The target was a DUF4348 domain-containing protein from Flavobacterium.

Target sequence: MKKIALIVALIITSHCINAQAKSANAEETFTTFFKKFNEDKNFQMSRVVFPLAVKMNNDDFELVDFTITKEKYKTLKLNAQGTSYKQNTVTKNNTVTIQQRGKDNGIFIDYVFEKRKGLWFLKTWIDEST

Starting nanobody, numbered sequentially along the chain: EVQLVESGGGLVQPGGSLTLSCAASGFTFSSKAKAWYRQAPGKKRELVAAIARNGKTIYMDSVKGRFTISRDNAKNSVYLQMNSLRAEDTAVYYCARFRPPVDFDVSWGQGTLVTVSS

Here is the predicted structure of the unmutated complex.
Amino acid sequence: MKKIALIVALIITSHCINAQAKSANAEETFTTFFKKFNEDKNFQMSRVVFPLAVKMNNDDFELVDFTITKEKYKTLKLNAQGTSYKQNTVTKNNTVTIQQRGKDNGIFIDYVFEKRKGLWFLKTWIDEST
Amino acid sequence: EVQLVESGGGLVQPGGSLTLSCAASGFTFSSKAKAWYRQAPGKKRELVAAIARNGKTIYMDSVKGRFTISRDNAKNSVYLQMNSLRAEDTAVYYCARFRPPVDFDVSWGQGTLVTVSS
């Protein structure tokens, strides 16, 4: 009686642990994330850690750190082809970089996304545009 | 707070020249990078040239070698010398503070129209 009940409890516990492990790795691809990121303002805001640290040119055209507060953050839309630039995607294991390069203008921006604990976040962007 | 007034536009033939001027008010003019932007009908406003506080300059590729941006901090003015003008340079030209893509409030002036036509 007691030994049989203990074995059943161990089997049940093992099944719960395995289910949690499986679901943690399958929950968010970059493609699914990026679609929702571009379509839903509230979702986008939830995937930015404020204040957002970015890099941009200062008034001497030197690349410096800058912070963006939640109040000053402007929603990005990175899933539409702009007419003034080309957009490329560079994928690594834990990062995806969306690169925008101007077509006869100074647009030069990298938007860097990072995967943390199975979820994608906007980590930073680096704006060297002129 | 900063008011920018563009002037010097007009009608010119291809290959001609124009000088655009931008007068600004306020003490922050000399401490900021300045730029010329342009907007052709049906197109987005685009950067043409920029000049840093330290005098360093940047030009869009299609105007490099033809246009020269300069500043006179004593007169709170920025200039754009446009040489070898082409039909594709036809646009309204705006003077503004140079800024990163995260836009802090920019007050656009009325601009000055440049028309390049035979």
């Amino acid at each position: 009686m007691k030994k049989i009940a203990l074995i059943v409890a161990l089997i049940i516990t093992s099944h719960c642990i395995n289910a949690q492990a499986k679901s943690a790795n399958a929950e968010e691809t970059f493609t699914t994330f990026f679609k929702k990121f571009n379509e839903d303002k509230n979702f986008q805001m939830s995937r930015v850690v404020f204040p957002l640290a970015v890099k941009m040119n200062n008034d001497d055209f030197e690349l410096v750190d800058f912070t963006i507060t939640k109040e000053k953050y402007k929603t990005l839309k990175l899933n539409a082809q702009g007419t003034s630039y080309k957009q490329n995607t560079v994928t690594k294991n834990n990062t995806v970089t969306i690169q925008q390069r101007g077509k006869d203008n100074g647009i030069f921006i990298d938007y860097v996304f990072e995967k943390r604990k199975g979820l994608w976040f906007l980590k930073t962007w680096i704006d060297e545009s002129t | 707070e900063v008011q920018l007034v563009e002037s010097g536009g007009g009608l010119v033939q291809p290959g001609g020249s124009l000088t655009l001027s931008c007068a600004a008010s306020g003490f922050t003019f000399s401490s900021k990078a300045k730029a010329w932007y342009r907007q052709a009908p049906g197109k987005k406003r685009e950067l043409v040239a920029a000049i840093a506080r330290n005098g360093k300059t940047i030009y869009m590729d299609s105007v490099k070698g033809r246009f020269t941006i300069s500043r006179d901090n004593a007169k709170n003015s920025v200039y754009l010398q446009m040489n070898s003008l082409r039909a594709e340079d036809t646009a309204v030209y705006y003077c503004a503070r140079f800024r990163p893509p995260v836009d802090f409030d920019v007050s656009w002036g009325q601009g000055t129209l440049v028309t390049v036509s035979s």

All structures and binding effects below were computed, and none was tested experimentally.

Round 1 changed the binder's Phe98 to Trp in CDR3 and was predicted to improve binding. Phe98 had rested against the target's Phe61 and Thr130, whereas the larger indole kept Phe61 and reached Asn57 instead of Thr130. Further along the loop, Pro101 gained contact with target Ser129, and Val102 met target Ile109 and made a backbone hydrogen bond to target Asp127. The broader ring may have helped seat the whole loop. This variant became the current lead.

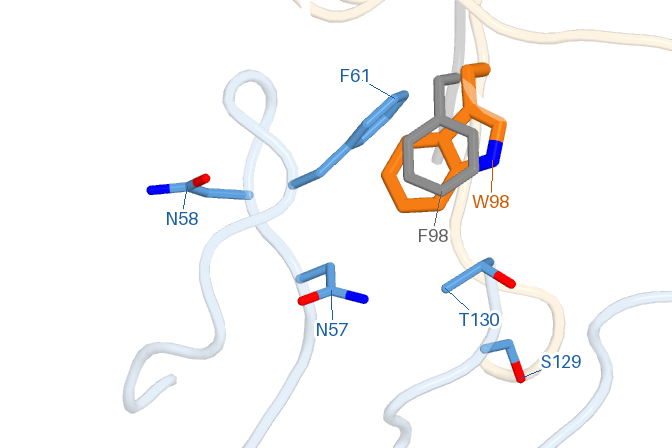
Phe98 to Trp near target Asn57, Phe61 and Thr130, with the old side chain gray, the new one orange and target residues blue. Dashes in these pictures mark polar contacts in a single prediction; the discussion ignores those that don't recur across predictions.

Round 2 combined Ala52 to Tyr in CDR2 with Arg97 to Lys in CDR3. The pair was predicted to impair binding severely and was dropped. Ala52 had sat against target Asp60 and Phe61, and Arg97 had formed a salt bridge with target Asp59. The variant could not be placed reliably on the target. Crowding by tyrosine was plausible, but neither change was tested alone.

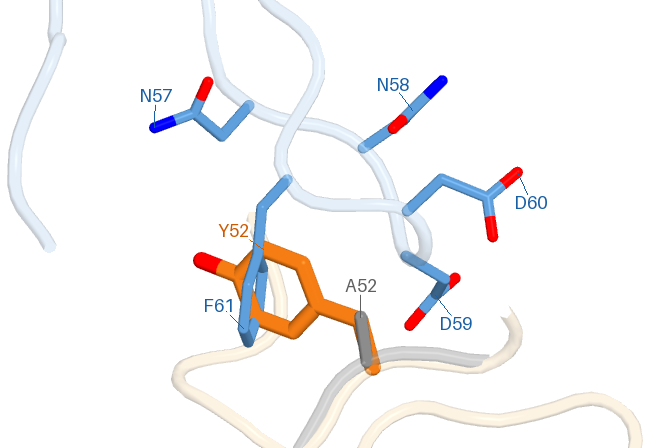
Ala52 to Tyr, overlaid on the earlier design's pose, near target Asp59, Asp60 and Phe61.

In round 3, Ala50 to Phe in CDR2 was predicted to impair binding greatly. Alanine's methyl group had touched target Phe61, and with phenylalanine no dependable binding arrangement emerged. There was probably too little room for another rigid ring, and Ala50 stayed.

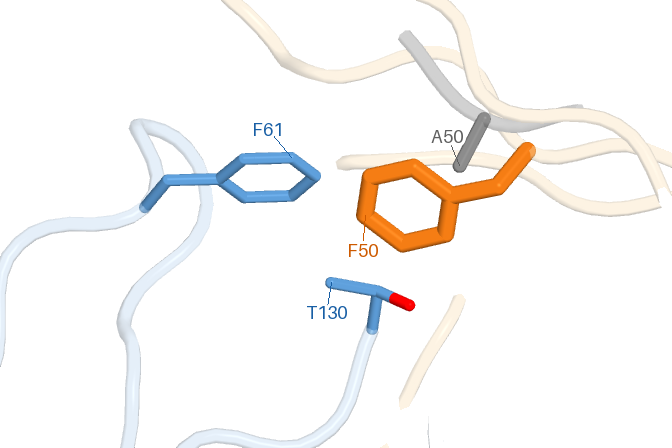
Ala50 to Phe beside target Phe61 and Thr130.

Round 4 changed Arg53 to His in CDR2 and Arg97 to Asn in CDR3, which impaired predicted binding. Arg53 had made a backbone-to-backbone hydrogen bond with target Asp59 and a salt bridge with target Asp60, but histidine only grazed them. Asn97 lost the bridge to Asp59, and the binder's Asn54 lost its hydrogen bonds to Asp60. Removing positive charge from around this acidic loop likely contributed, and both arginines were retained.

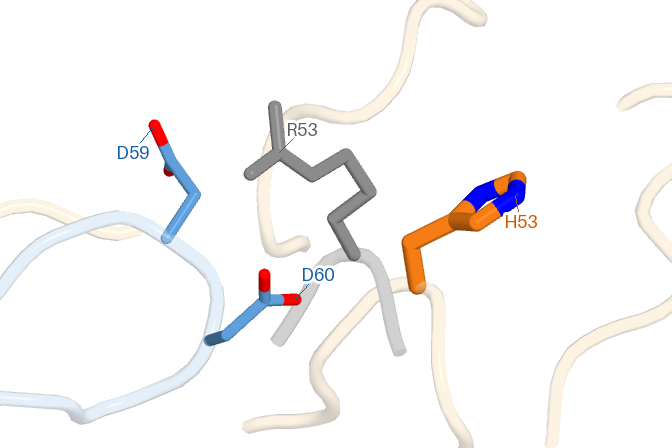
Arg53 to His beside target Asp59 and Asp60.

Round 5 paired Ile51 to Tyr with Ala52 to Tyr in CDR2. Binding was predicted to be strongly impaired, so neither was kept. Ile51 had only brushed target Phe61, while Ala52 had lain against Asp60 and Phe61. The variant gave no trustworthy complex. Tyr52 was shared with round 2, which suggested a size limit there without proving one.

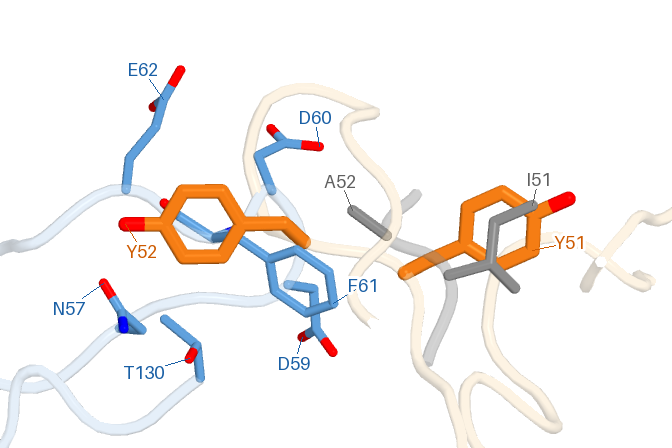
Ile51 to Tyr and Ala52 to Tyr, overlaid on the earlier design's pose, near target Asp59, Asp60 and Phe61.

Round 6 introduced Pro101 to His and Asp103 to Gln in CDR3, together predicted to improve binding. Pro101 had touched target Ser129, whereas histidine lay against target Met56, Trp125 and Asp127 and hydrogen-bonded to Tyr111. Asp103 had scarcely reached Met56, but glutamine hydrogen-bonded to the target backbone at Lys72 and Lys74 and contacted Tyr73 and Trp125. The binder's Phe104 also gained Met56, although Val102 lost its contacts. Both new side chains can donate hydrogen bonds as well as pack, which may have suited this partly aromatic, partly polar surface. Both entered the current lead.

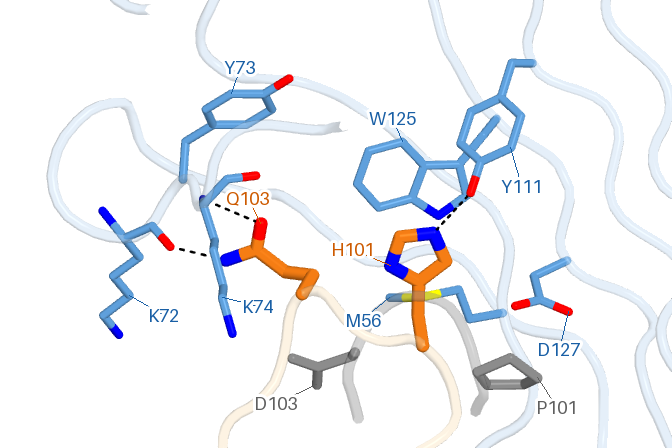
Pro101 to His and Asp103 to Gln among target Met56, Lys72, Lys74, Tyr111 and Trp125.

In round 7, Val102 to Glu in CDR3 left predicted binding about the same. Valine had no persistent partner, and glutamate only skimmed target Lys74, forming no salt bridge despite the opposite charges. Val102 remained.

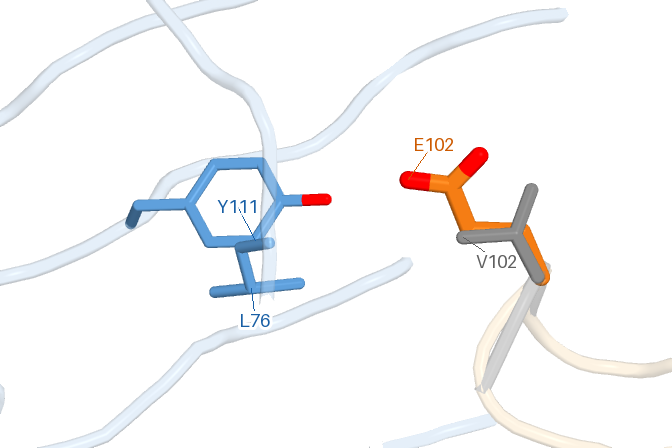
Val102 to Glu with target Leu76 and Tyr111.

Round 8 tried Val102 to Thr, with little predicted effect on binding. Unlike valine, threonine settled against target Ile109, Tyr111, Trp125 and Asp127, hydrogen-bonding to the last two. However, the binder's His101 shifted toward target Ile107 and Ile109, gaining a backbone bond to Asp127 but giving up Met56, Trp125 and its bond to Tyr111. The neighbors appeared to compete for one patch, with gains offsetting losses. The change was not kept.

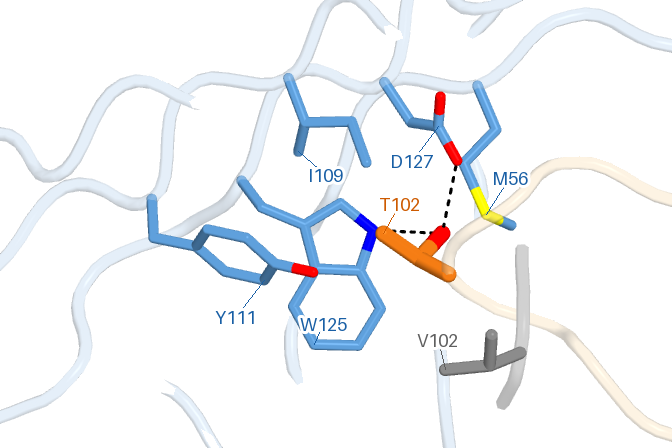
Val102 to Thr near target Ile109, Tyr111, Trp125 and Asp127.

Round 9 changed Lys34 to Met in CDR1 and Ile58 to Asn in CDR2. The combination was predicted to improve binding and became the current lead. Position 34 had no lasting contact with the target before or after, and Asn58 touched target Phe61 and Thr130 just as isoleucine had. The contacts did not explain the gain, and neither change could be credited alone.

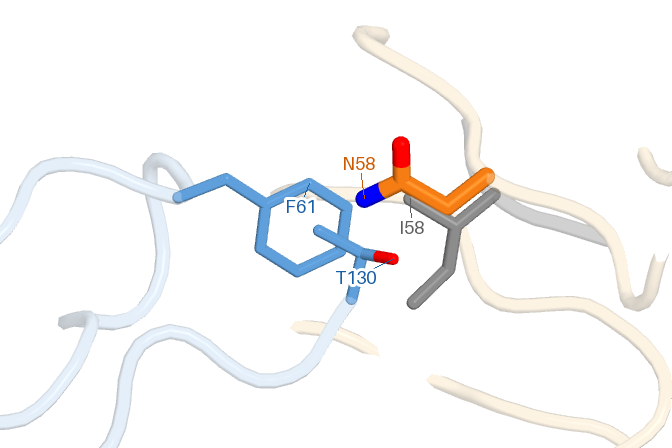
Ile58 to Asn beside target Phe61 and Thr130.

Round 10 made Ala33 to Lys in CDR1 and Gln103 to Thr in CDR3, and was predicted to impair binding sharply. Ala33 had nestled against target Asp59 and Phe61, its backbone bonded to Asp59. Gln103 had touched target Trp125 and bonded to the backbone of Lys74. The variant's position on the target was too uncertain to interpret. Lysine may have been too long for its site, threonine too short, or both. The pair was discarded.

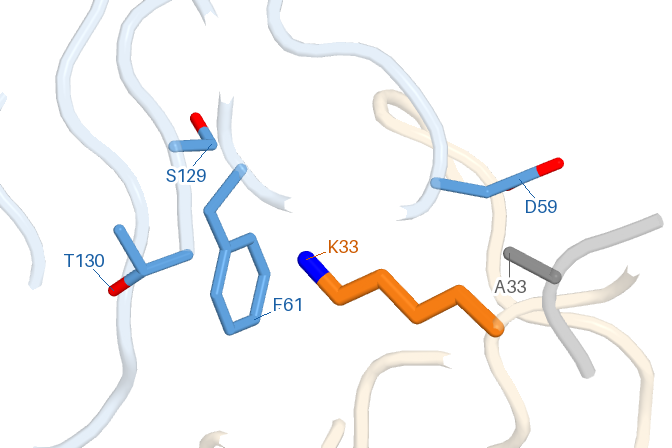
Ala33 to Lys near target Asp59, Phe61, Ser129 and Thr130.

In round 11, Ser31 to Glu and Lys32 to Arg in CDR1 made no appreciable difference to predicted binding. Position 31 stayed at the fringe of target Asp59, while Arg32 turned a glancing contact with that residue into a salt bridge. The binder's Trp98 also picked up target Asn58. The new bridge may have added little because Asp59 was already well engaged. The current lead stood.

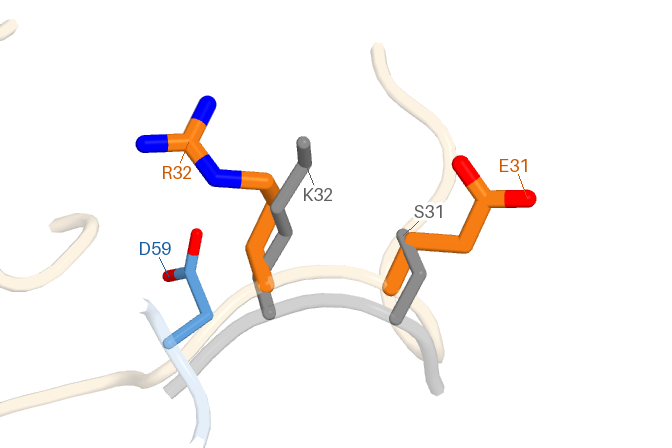
Ser31 to Glu and Lys32 to Arg beside target Asp59.

Round 12 repeated Val102 to Glu, now alongside Met34 and Asn58, and binding was predicted to be essentially unchanged. Neither valine nor glutamate held a steady contact, consistent with a side chain facing solvent. The binder's Trp98 again met target Asn58 without evident benefit, and valine was retained.

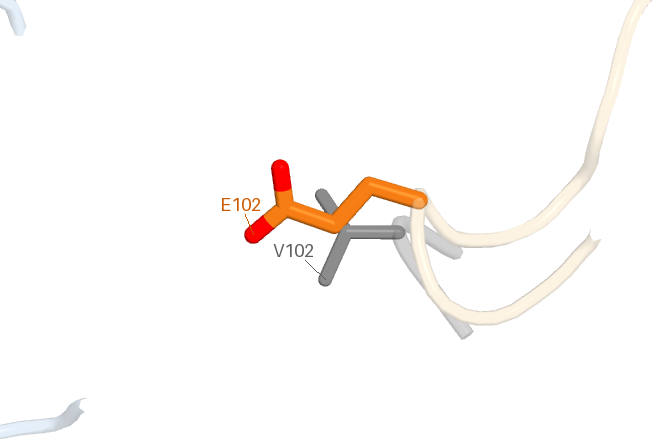
Val102 to Glu, with no target residue close enough to draw.

Round 13 combined Pro100 to Thr and Phe104 to Leu in CDR3. They were predicted to impair binding and were set aside. Both original residues had leaned on target Met56. Thr100 instead hydrogen-bonded to target Asp127, and Leu104 merely brushed target Lys74. The binder's His101 also lost Met56 and Tyr111, although it and Val102 found other contacts. Uncovering the hydrophobic methionine, perhaps with a loop loosened by the loss of proline, seemed to outweigh the new bond.

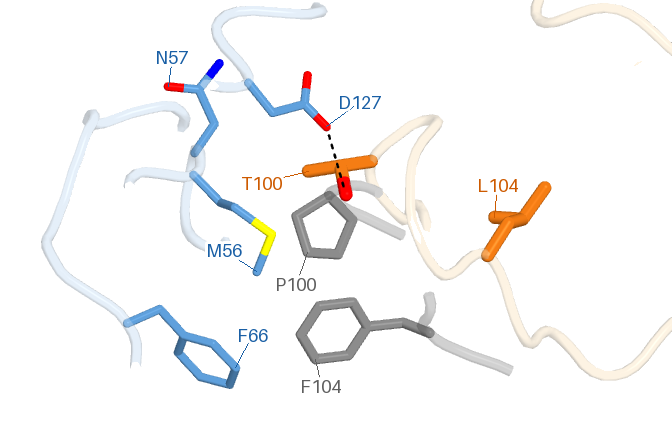
Pro100 to Thr and Phe104 to Leu near target Met56, Asn57, Phe66 and Asp127.

Round 14 tested Ala50 to Ile with Asn58 to Gly in CDR2, and predicted binding held about level. Ile50 kept alanine's contact with target Phe61 and added Thr130, while Gly58 lost both. Isoleucine may have filled space vacated by the asparagine, so position 50 could take some extra bulk, at least in this pairing. Neither change was adopted.

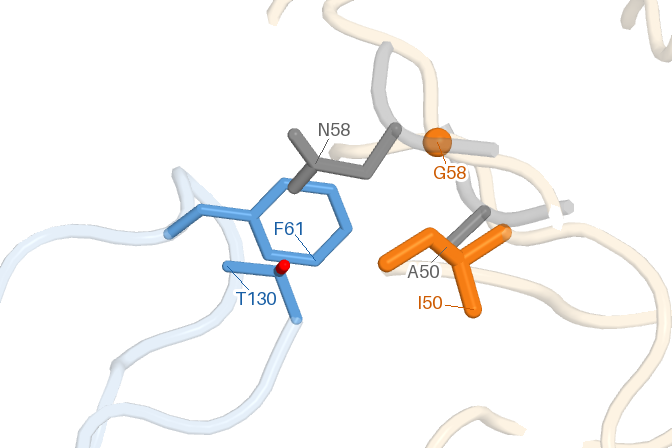
Ala50 to Ile and Asn58 to Gly beside target Phe61 and Thr130.

In round 15, Ser31 to Glu alone was predicted to be neutral for binding. Either side chain made only marginal contact with target Asp59, apparently too little for the like charge to matter. Ser31 stayed.

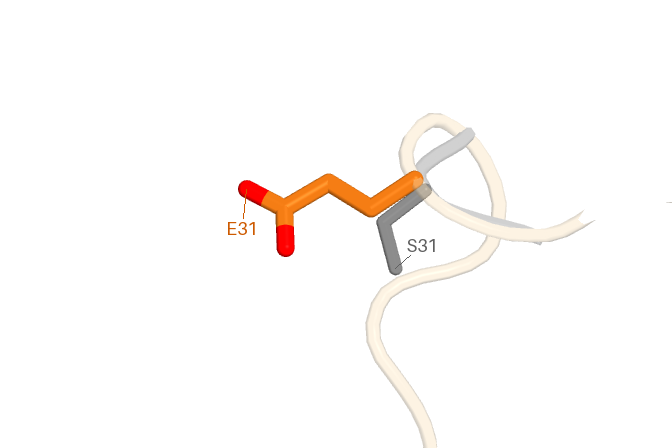
Ser31 to Glu, with no target residue near enough to be shown.

Round 16 changed Arg53 to Lys in CDR2 and Trp98 to Thr in CDR3, a pair predicted to impair binding heavily. Lys53 preserved the backbone bond to target Asp59 and the salt bridge to Asp60, although the binder's Asn54 lost its bond to the Asp60 backbone. Thr98 lost target Asn57 and hardly reached Phe61. Losing the large ring was the likelier cause, though it was not isolated. Neither change was kept.

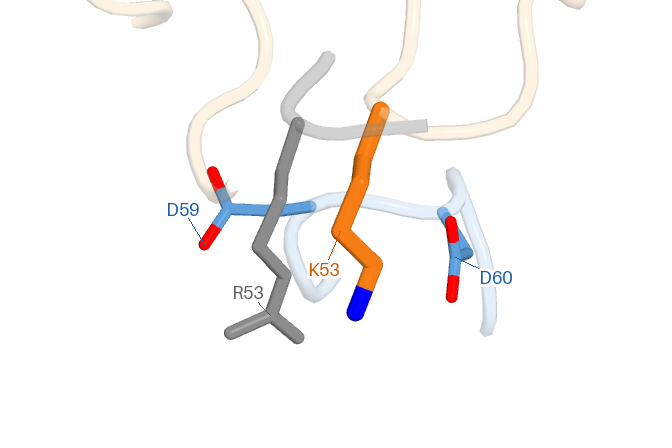
Arg53 to Lys beside target Asp59 and Asp60.

The best design overall came from round 9 and carried Lys34 to Met, Ile58 to Asn, Phe98 to Trp, Pro101 to His and Asp103 to Gln. Together these were predicted to improve binding greatly over the start, with moderate confidence in the modeled interface.

Final sequence: EVQLVESGGGLVQPGGSLTLSCAASGFTFSSKAMAWYRQAPGKKRELVAAIARNGKTNYMDSVKGRFTISRDNAKNSVYLQMNSLRAEDTAVYYCARWRPHVQFDVSWGQGTLVTVSS

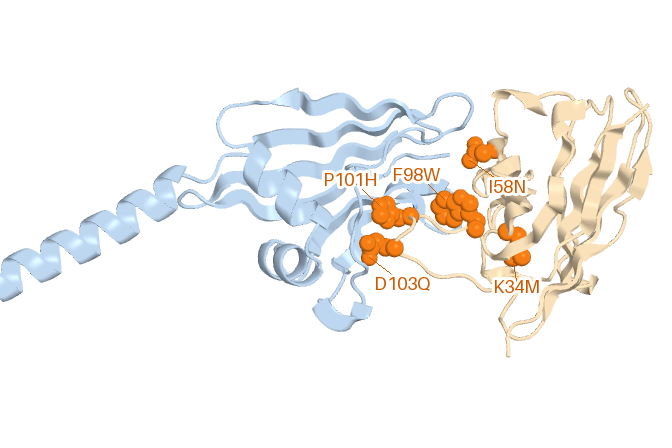
The whole final complex, with the target pale blue, the binder pale orange and side chains that differ from the start as orange spheres.

The predictions favored a binder that held two patches of this target. Around target Asp59, Asp60 and Phe61, they favored small side chains at binder positions 33 and 52, a compact aliphatic one at 50 and tryptophan at 98, the only improvement traced to a single change. The best design also kept arginines at 53 and 97, whose charge suited the acidic loop, and hydrogen bonds from Asn54. Met34 and Asn58 were favored as a pair, for unclear reasons.

Around target Met56, Lys74, Tyr111 and Trp125, the predictions favored side chains that both packed and hydrogen-bonded, as the binder's His101 and Gln103 did, with nonpolar Pro100 and Phe104 covering Met56. Binder positions 31, 32 and 102 tolerated the changes tried but offered no gain. Though mostly drawn from paired changes, the results argued against crowding target Phe61 with bulky residues at 33, 50 or 52, shrinking residue 98, stripping positive charge from beside the acidic loop, or trading the cover over Met56 for a hydrogen bond.